# A nanobody against a Mycobacteriales glutathione S-transferase

The target, glutathione S-transferase: MDAPDTAIPNAHKLVHMCTRDEWDRARAAGDRRPESLEAEGFVHLSAPRQVHLPANRLFSGRDDVVLLWLDPELLGAPVKWEPGVPSDPESMRFPHLYGPLPTRAVVSVSAYRPGPDGSYPELSE

The starting nanobody: EVKLVESGGGLVQPGGSLRLSCAASGFSISGYLMGWYRQTPGKQRDLVADIAIRRFTMYGDSVKGRFTISRDNTKNTVYLQMNSLKPEDTAVYYCARLEYSRFSFRPYWGQGTQVTVSS

Co-folded model of the target and the binder:
């Protein structure tokens, strides 16, 4: 792995949720180009403190989710903070990367599993 | 055939309450994120509330604290309790089954029910 060291604090990183298989393909390809990039023009990201919100809303029942921890300085394309979709509340903003997600920006990968009650936990500092 | 039928709309004075119901058929709501949206003429449909399979809820900014979404999986029905109604809540309210494929939202819409809050 040629990614930079994880010296920056987790509070300053961004995260991207995908499946383990999707990460494996991205690593082989050198970038991740999810369906949203073609369909919407951007890759969905989250701050670490907010990732449980889309996980609980959208990823219920999965056991194959990983978090890609990202150095924002290595993303190489603009990041805009917007509602996840236009119909979502204006106060609920997430970072959207307007370009493919380069694997060199991935500084670590961790499993993200629901707890015994099926809910994804809020990540602590 | 998948069907969502909203009911409970109508005319109400400001400060009043309404309870909307969304009866689902052709599928079980127990496996889906379900939601209520609203639309005024010339605008997009905006999220009012949704409720996940494990009952995690999310609300639009202007309705937090006034509206409550709930689900009854045994009756295959989703509810929206609307309290302290305001003229700006006037809209057509749509029930939705929210389906996501590879992290994209794909709503299936009901017919809608009109809510009018008149001063």
């Amino acid at each position: 792995m040629d990614a930079p060291d994880t010296a920056i604090p987790n509070a300053h990183k961004l995260v991207h949720m995908c499946t383990r298989d999707e990460w494996d393909r991205a690593r082989a390809a050198g970038d991740r180009r999810p369906e949203s990039l073609e369909a919407e023009g951007f890759v969905h990201l989250s701050a670490p403190r907010q990732v449980h919100l889309p996980a609980n809303r959208l990823f219920s029942g999965r056991d194959d989710v990983v978090l890609l921890w990202l150095d924002p300085e290595l993303l190489g394309a603009p990041v805009k903070w917007e509602p996840g979709v236009p119909s979502d509340p204006e106060s609920m903003r997430f970072p959207h990367l307007y370009g493919p997600l380069p694997t060199r920006a991935v500084v670590s990968v961790s499993a993200y599993r629901p707890g015994p009650d099926g809910s994804y936990p809020e990540l602590s500092e | 055939e998948v069907k969502l039928v909203e009911s409970g709309g109508g005319l109400v004075q400001p400060g009043g309450s309404l309870r909307l119901s969304c009866a689902a058929s052709g599928f079980s709501i127990s496996g889906y994120l379900m939601g209520w949206y609203r639309q005024t003429p010339g605008k997009q449909r905006d999220l009012v509330a949704d409720i996940a399979i494990r009952r995690f809820t999310m609300y639009g900014d202007s309705v937090k604290g006034r509206f409550t979404i709930s689900r009854d999986n045994t009756k295959n029905t989703v509810y929206l309790q609307m309290n302290s109604l305001k003229p700006e809540d006037t809209a057509v309210y749509y029930c939705a089954r929210l389906e996501y494929s590879r992290f994209s939202f794909r709503p299936y819409w009901g017919q809608g029910t009109q809510v009018t809050v008149s001063s």

The target's site included a helix carrying R57 and L58, an acidic stretch around E35, and the loop from V85 to M92. Numbering is sequential along each chain, without an antibody scheme. All structures and outcomes were computed, and none was measured in the laboratory.

## CDR2 and CDR3 across the site

The first candidate changed D to G at position 50, removing a CDR2 salt bridge to target R57. Modelled with the target, it appeared a far weaker binder. No reliable pose emerged, but the charge pair was probably an anchor.

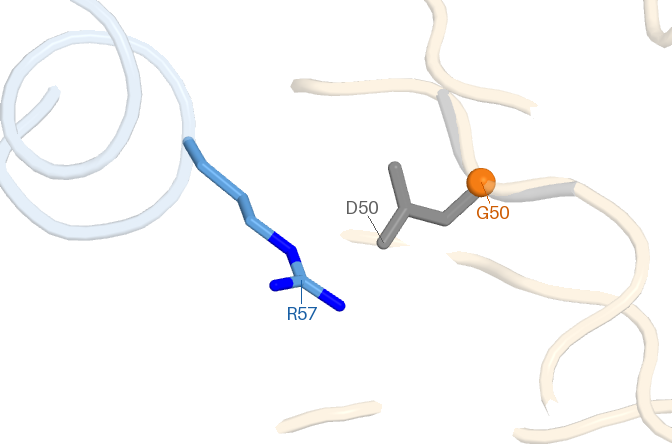
D to G at position 50, overlaid on the parent's pose near target R57, with old side chains gray, new ones orange and target residues blue. Throughout, dashed lines are the polar contacts of just the one model drawn; the text follows the consensus of the predictions, so the two can differ.

In CDR3, F to L at position 105 replaced a ring resting on target V85. Our calculations indicated that this strongly disfavored complex formation. The binder could not be placed confidently; perhaps leucine filled the space less well.

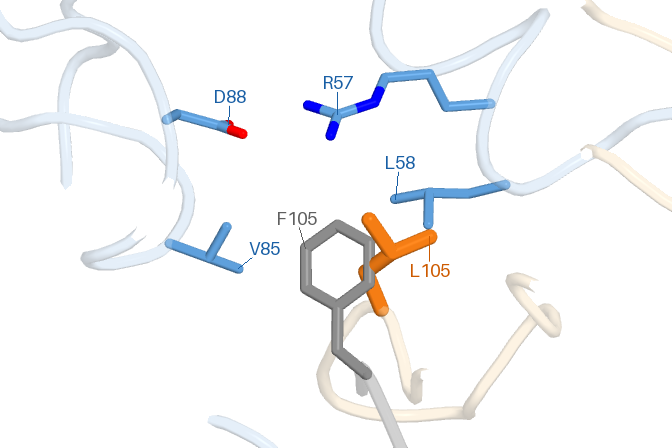
F to L at position 105, with target R57, L58, V85 and D88.

R to Y at position 54 altered a CDR2 residue lying against target G118. Predicted affinity fell sharply. The pose was uncertain, though a rigid ring may fit poorly where arginine could bend.

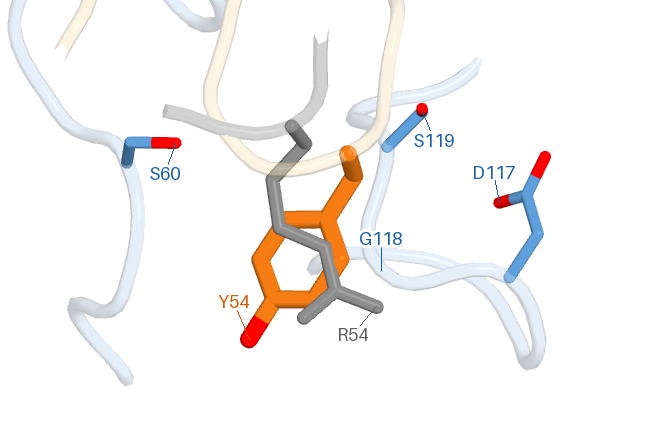
R to Y at position 54, with target S60, D117, G118 and S119.

S to T at position 101 added a methyl group to a residue that grazed target E35. The modelled variant seemed a weaker binder. Without a dependable pose, the contacts offered no explanation.

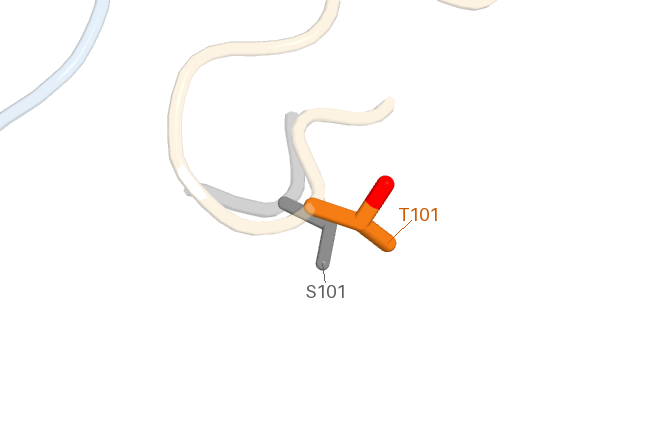
S to T at position 101, with no target residue near enough to draw.

R to W at position 54 exchanged the arginine beside target G118 for an indole. The calculations weighed heavily against this complex. No convincing placement emerged, again suggesting little room for a large ring.

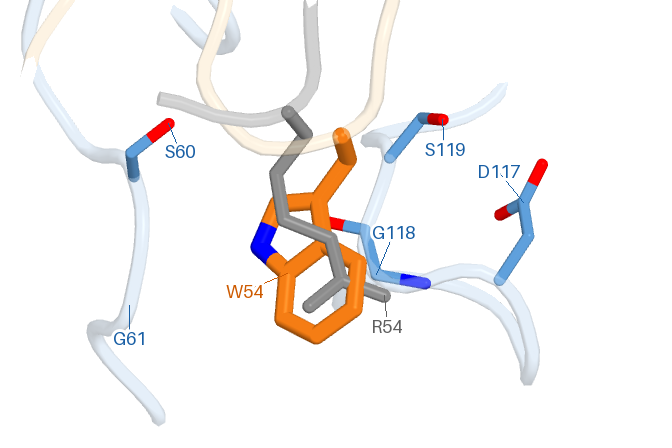
R to W at position 54, with target S60, G61, D117 and G118.

R to D at position 102 reversed the charge of a residue that only brushed target E35. Predicted affinity rose, and this became the parent sequence. The aspartate formed a salt bridge with target R32, lay against P34 and E35, and hydrogen-bonded to the E35 backbone, while binder I53 gained contact with target S60. These gains apparently outweighed repulsion from nearby target E22 and E35.

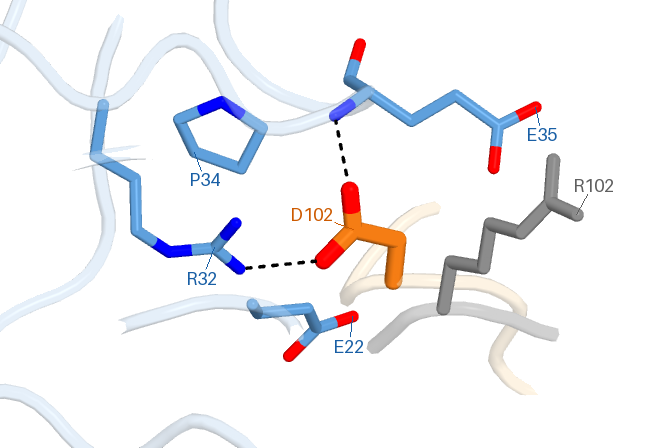
R to D at position 102, with target E22, R32, P34 and E35.

The next candidate paired R to S at position 54 with Y to V at position 100, whose old residues touched target G118 and L58, respectively. In the model it seemed about as strong a binder, and the parent sequence stayed. Serine skimmed target N56 and S60, valine still met L58, and binder D102 lost its packing against target E35. Both smaller residues may have been tolerated, or their effects may have cancelled.

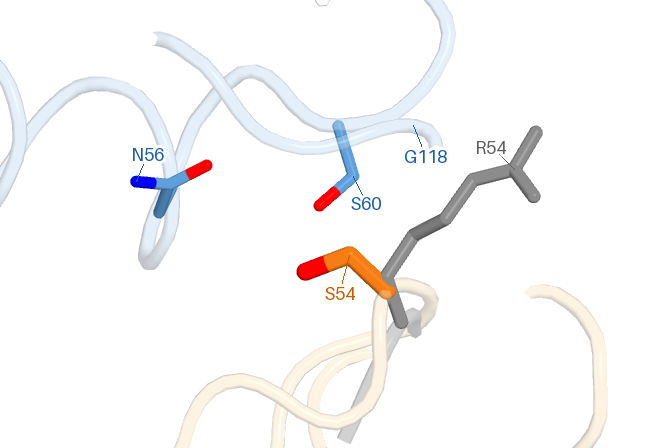
R to S at position 54, with target N56, S60 and G118.

## CDR3 and the acidic stretch

F to G at position 103 came with S to L at position 104. The phenylalanine had contacted target H16, M17, H44 and F59, whereas the serine scarcely reached A39 and E40. Our calculations indicated that the pair strongly favored complex formation, and both were carried forward.

Binder G103 made a backbone hydrogen bond to target H44, and the leucine covered target E35, S36, A39 and E40. Binder Y100 and F105 gained packing on target F59 and L58, respectively, and binder D102 gained a backbone hydrogen bond with target E35 as binder S101 lost its bond there. Glycine may have let the loop settle while leucine added buried surface, but this candidate did not separate them.

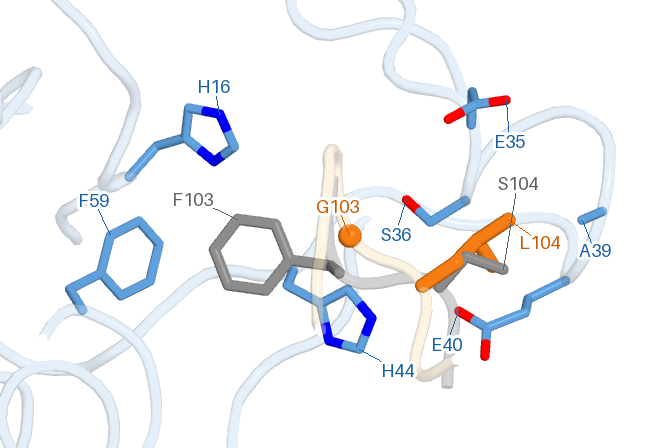
F to G at position 103 and S to L at position 104, with target E35, A39, E40, H44 and F59.

Y to K at position 100 and D to L at position 102 replaced the ring on target L58 and F59 and the aspartate bonded to target R32, E35 and S36. Expected affinity dropped steeply. Both new residues made only glancing contact, and binder L104 and F105 lost some packing. Either substitution could have loosened the loop.

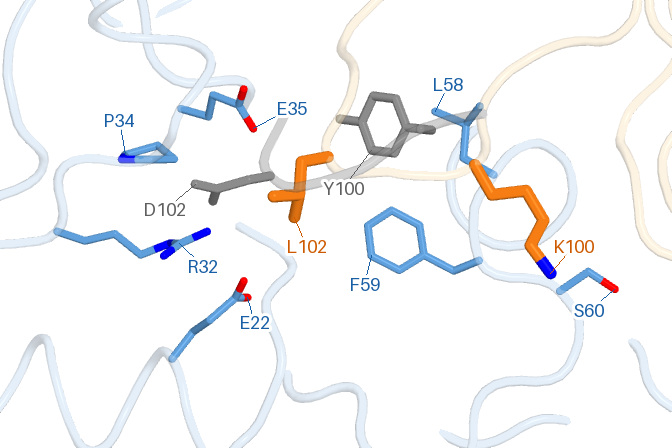
Y to K at position 100 and D to L at position 102, with target R32, E35, L58 and F59.

## Around the target's R57 helix

A to W at position 52 enlarged a side chain that sat against target R57. The modelled variant looked a much weaker binder. Its pose was unresolved; tryptophan probably crowded a space suited to a methyl group.

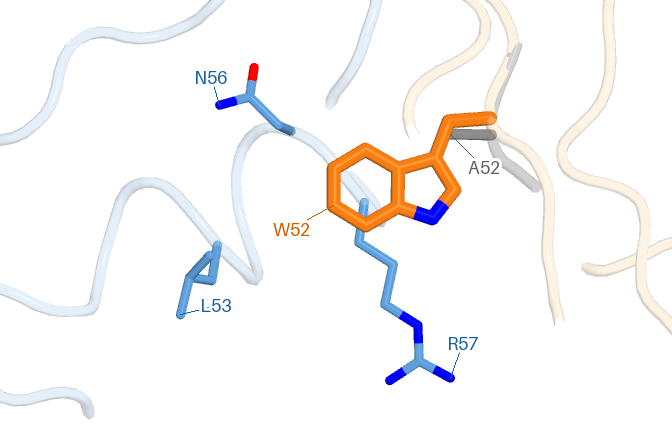
A to W at position 52, with target L53, N56 and R57.

R to N at position 54 replaced an arginine that now touched target G118 and hydrogen-bonded to the D117 backbone. The calculations favored this complex, which became the parent sequence. Asparagine hydrogen-bonded to target N56, S60 and the G118 backbone, also engaging S60 through packing and its own backbone. A compact amide, both donor and acceptor, seemed to suit this polar niche.

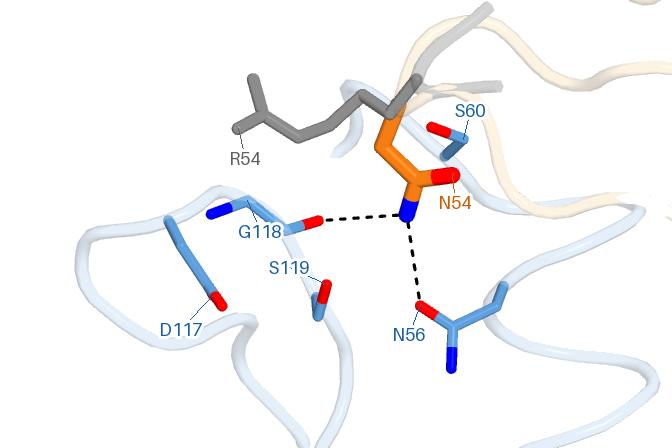
R to N at position 54, with target N56, S60, D117 and G118.

L to Q at position 33, in CDR1, accompanied Y to M at position 100. The leucine had rested on target R57, the tyrosine on L58 and F59. Predicted affinity fell a long way. Glutamine kept target R57, but methionine retained only L58; binder D61 lost its bond to the target S91 backbone, and binder L104 left target S36. Losing the ring may have mattered, although glutamine's polarity could also have contributed.

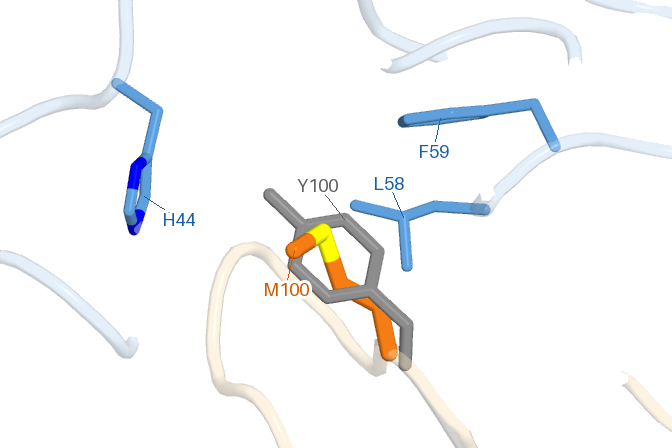
Y to M at position 100, with target H44, L58 and F59.

## CDR3 between target R32 and F59

D to N at position 102 and G to Y at position 103 altered the residues bonded to target R32 and H44, respectively. This variant was modelled as a far weaker binder. Asparagine lost the salt bridge and hydrogen bonds, while tyrosine lay against target H44, L58 and F59. Binder N54, F56 and Y100 also lost contacts, so the missing charge, the added bulk or both may have shifted the interface.

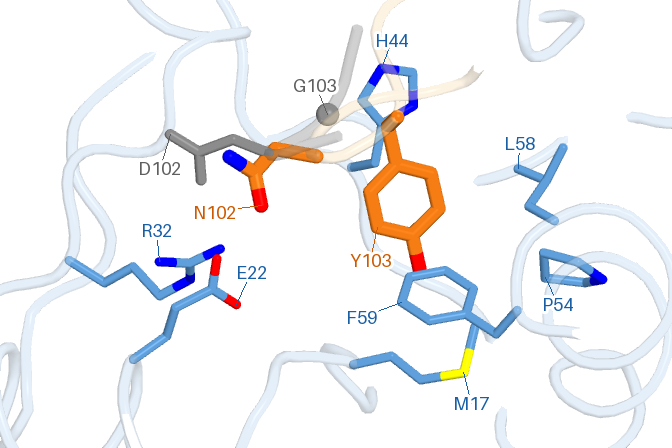
D to N at position 102 and G to Y at position 103, with target R32, H44, L58 and F59.

L to G at position 104 removed the side chain covering target E35, S36, A39 and E40. Our calculations strongly disfavored the resulting complex. Glycine barely reached target E40, and binder F105 lost target L58, suggesting that leucine both buried surface and braced the loop.

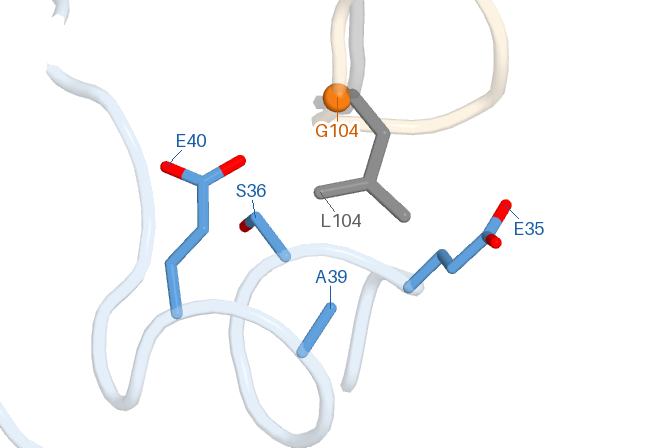
L to G at position 104, with target E35, S36, A39 and E40.

Y to R at position 100 replaced the ring against target L58 and F59. With arginine there, predicted affinity fell. Only the L58 contact survived, and binder N54 lost its backbone bond to target S60. A charged side chain probably suited this hydrophobic patch less well.

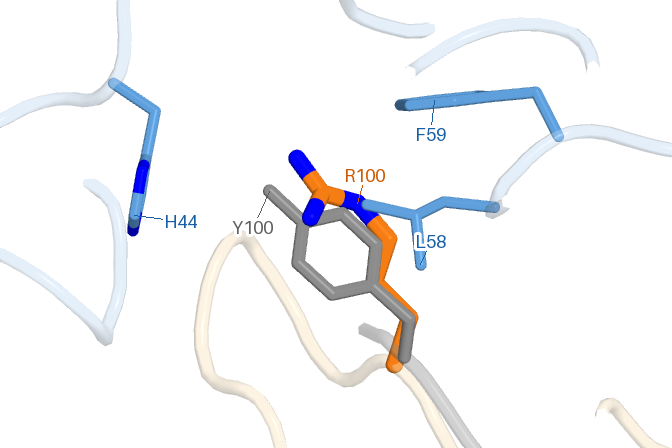
Y to R at position 100, with target H44, L58 and F59.

## What the target wants from a binder

The best design, predicted to bind far better than the start, carried R to N at position 54, R to D at 102, F to G at 103 and S to L at 104.

Its sequence: EVKLVESGGGLVQPGGSLRLSCAASGFSISGYLMGWYRQTPGKQRDLVADIAINRFTMYGDSVKGRFTISRDNTKNTVYLQMNSLKPEDTAVYYCARLEYSDGLFRPYWGQGTQVTVSS

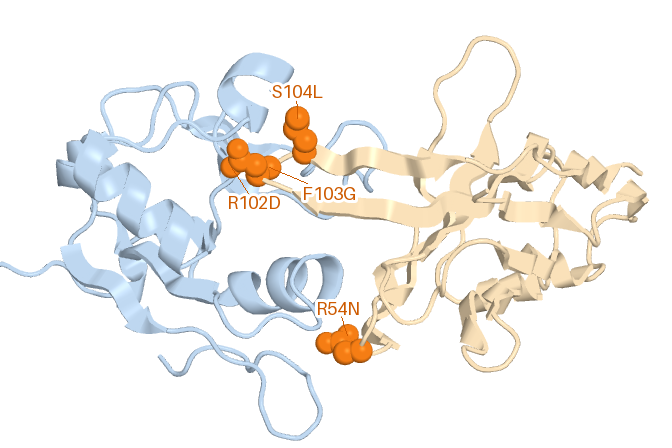
The final complex, with the target pale blue, the binder pale orange and substituted side chains as orange spheres.

In CDR2, the predictions favored an acid at 50 facing target R57, a small residue at 52 and a compact hydrogen-bonding residue at 54. In CDR3, they favored aspartate at 102 facing target R32, glycine at 103 together with leucine at 104, and phenylalanine at 105. Tyrosine suited position 100, though valine was tolerated in one paired substitution. Binder framework residues Y37, Q44, L47 and D61 met the target's V85 to M92 loop, but were never varied.

The predictions disfavored large rings at 52 or 54, positive charge at 100 or 102, threonine at 101, and trimming the side chains at 50, 104 or 105.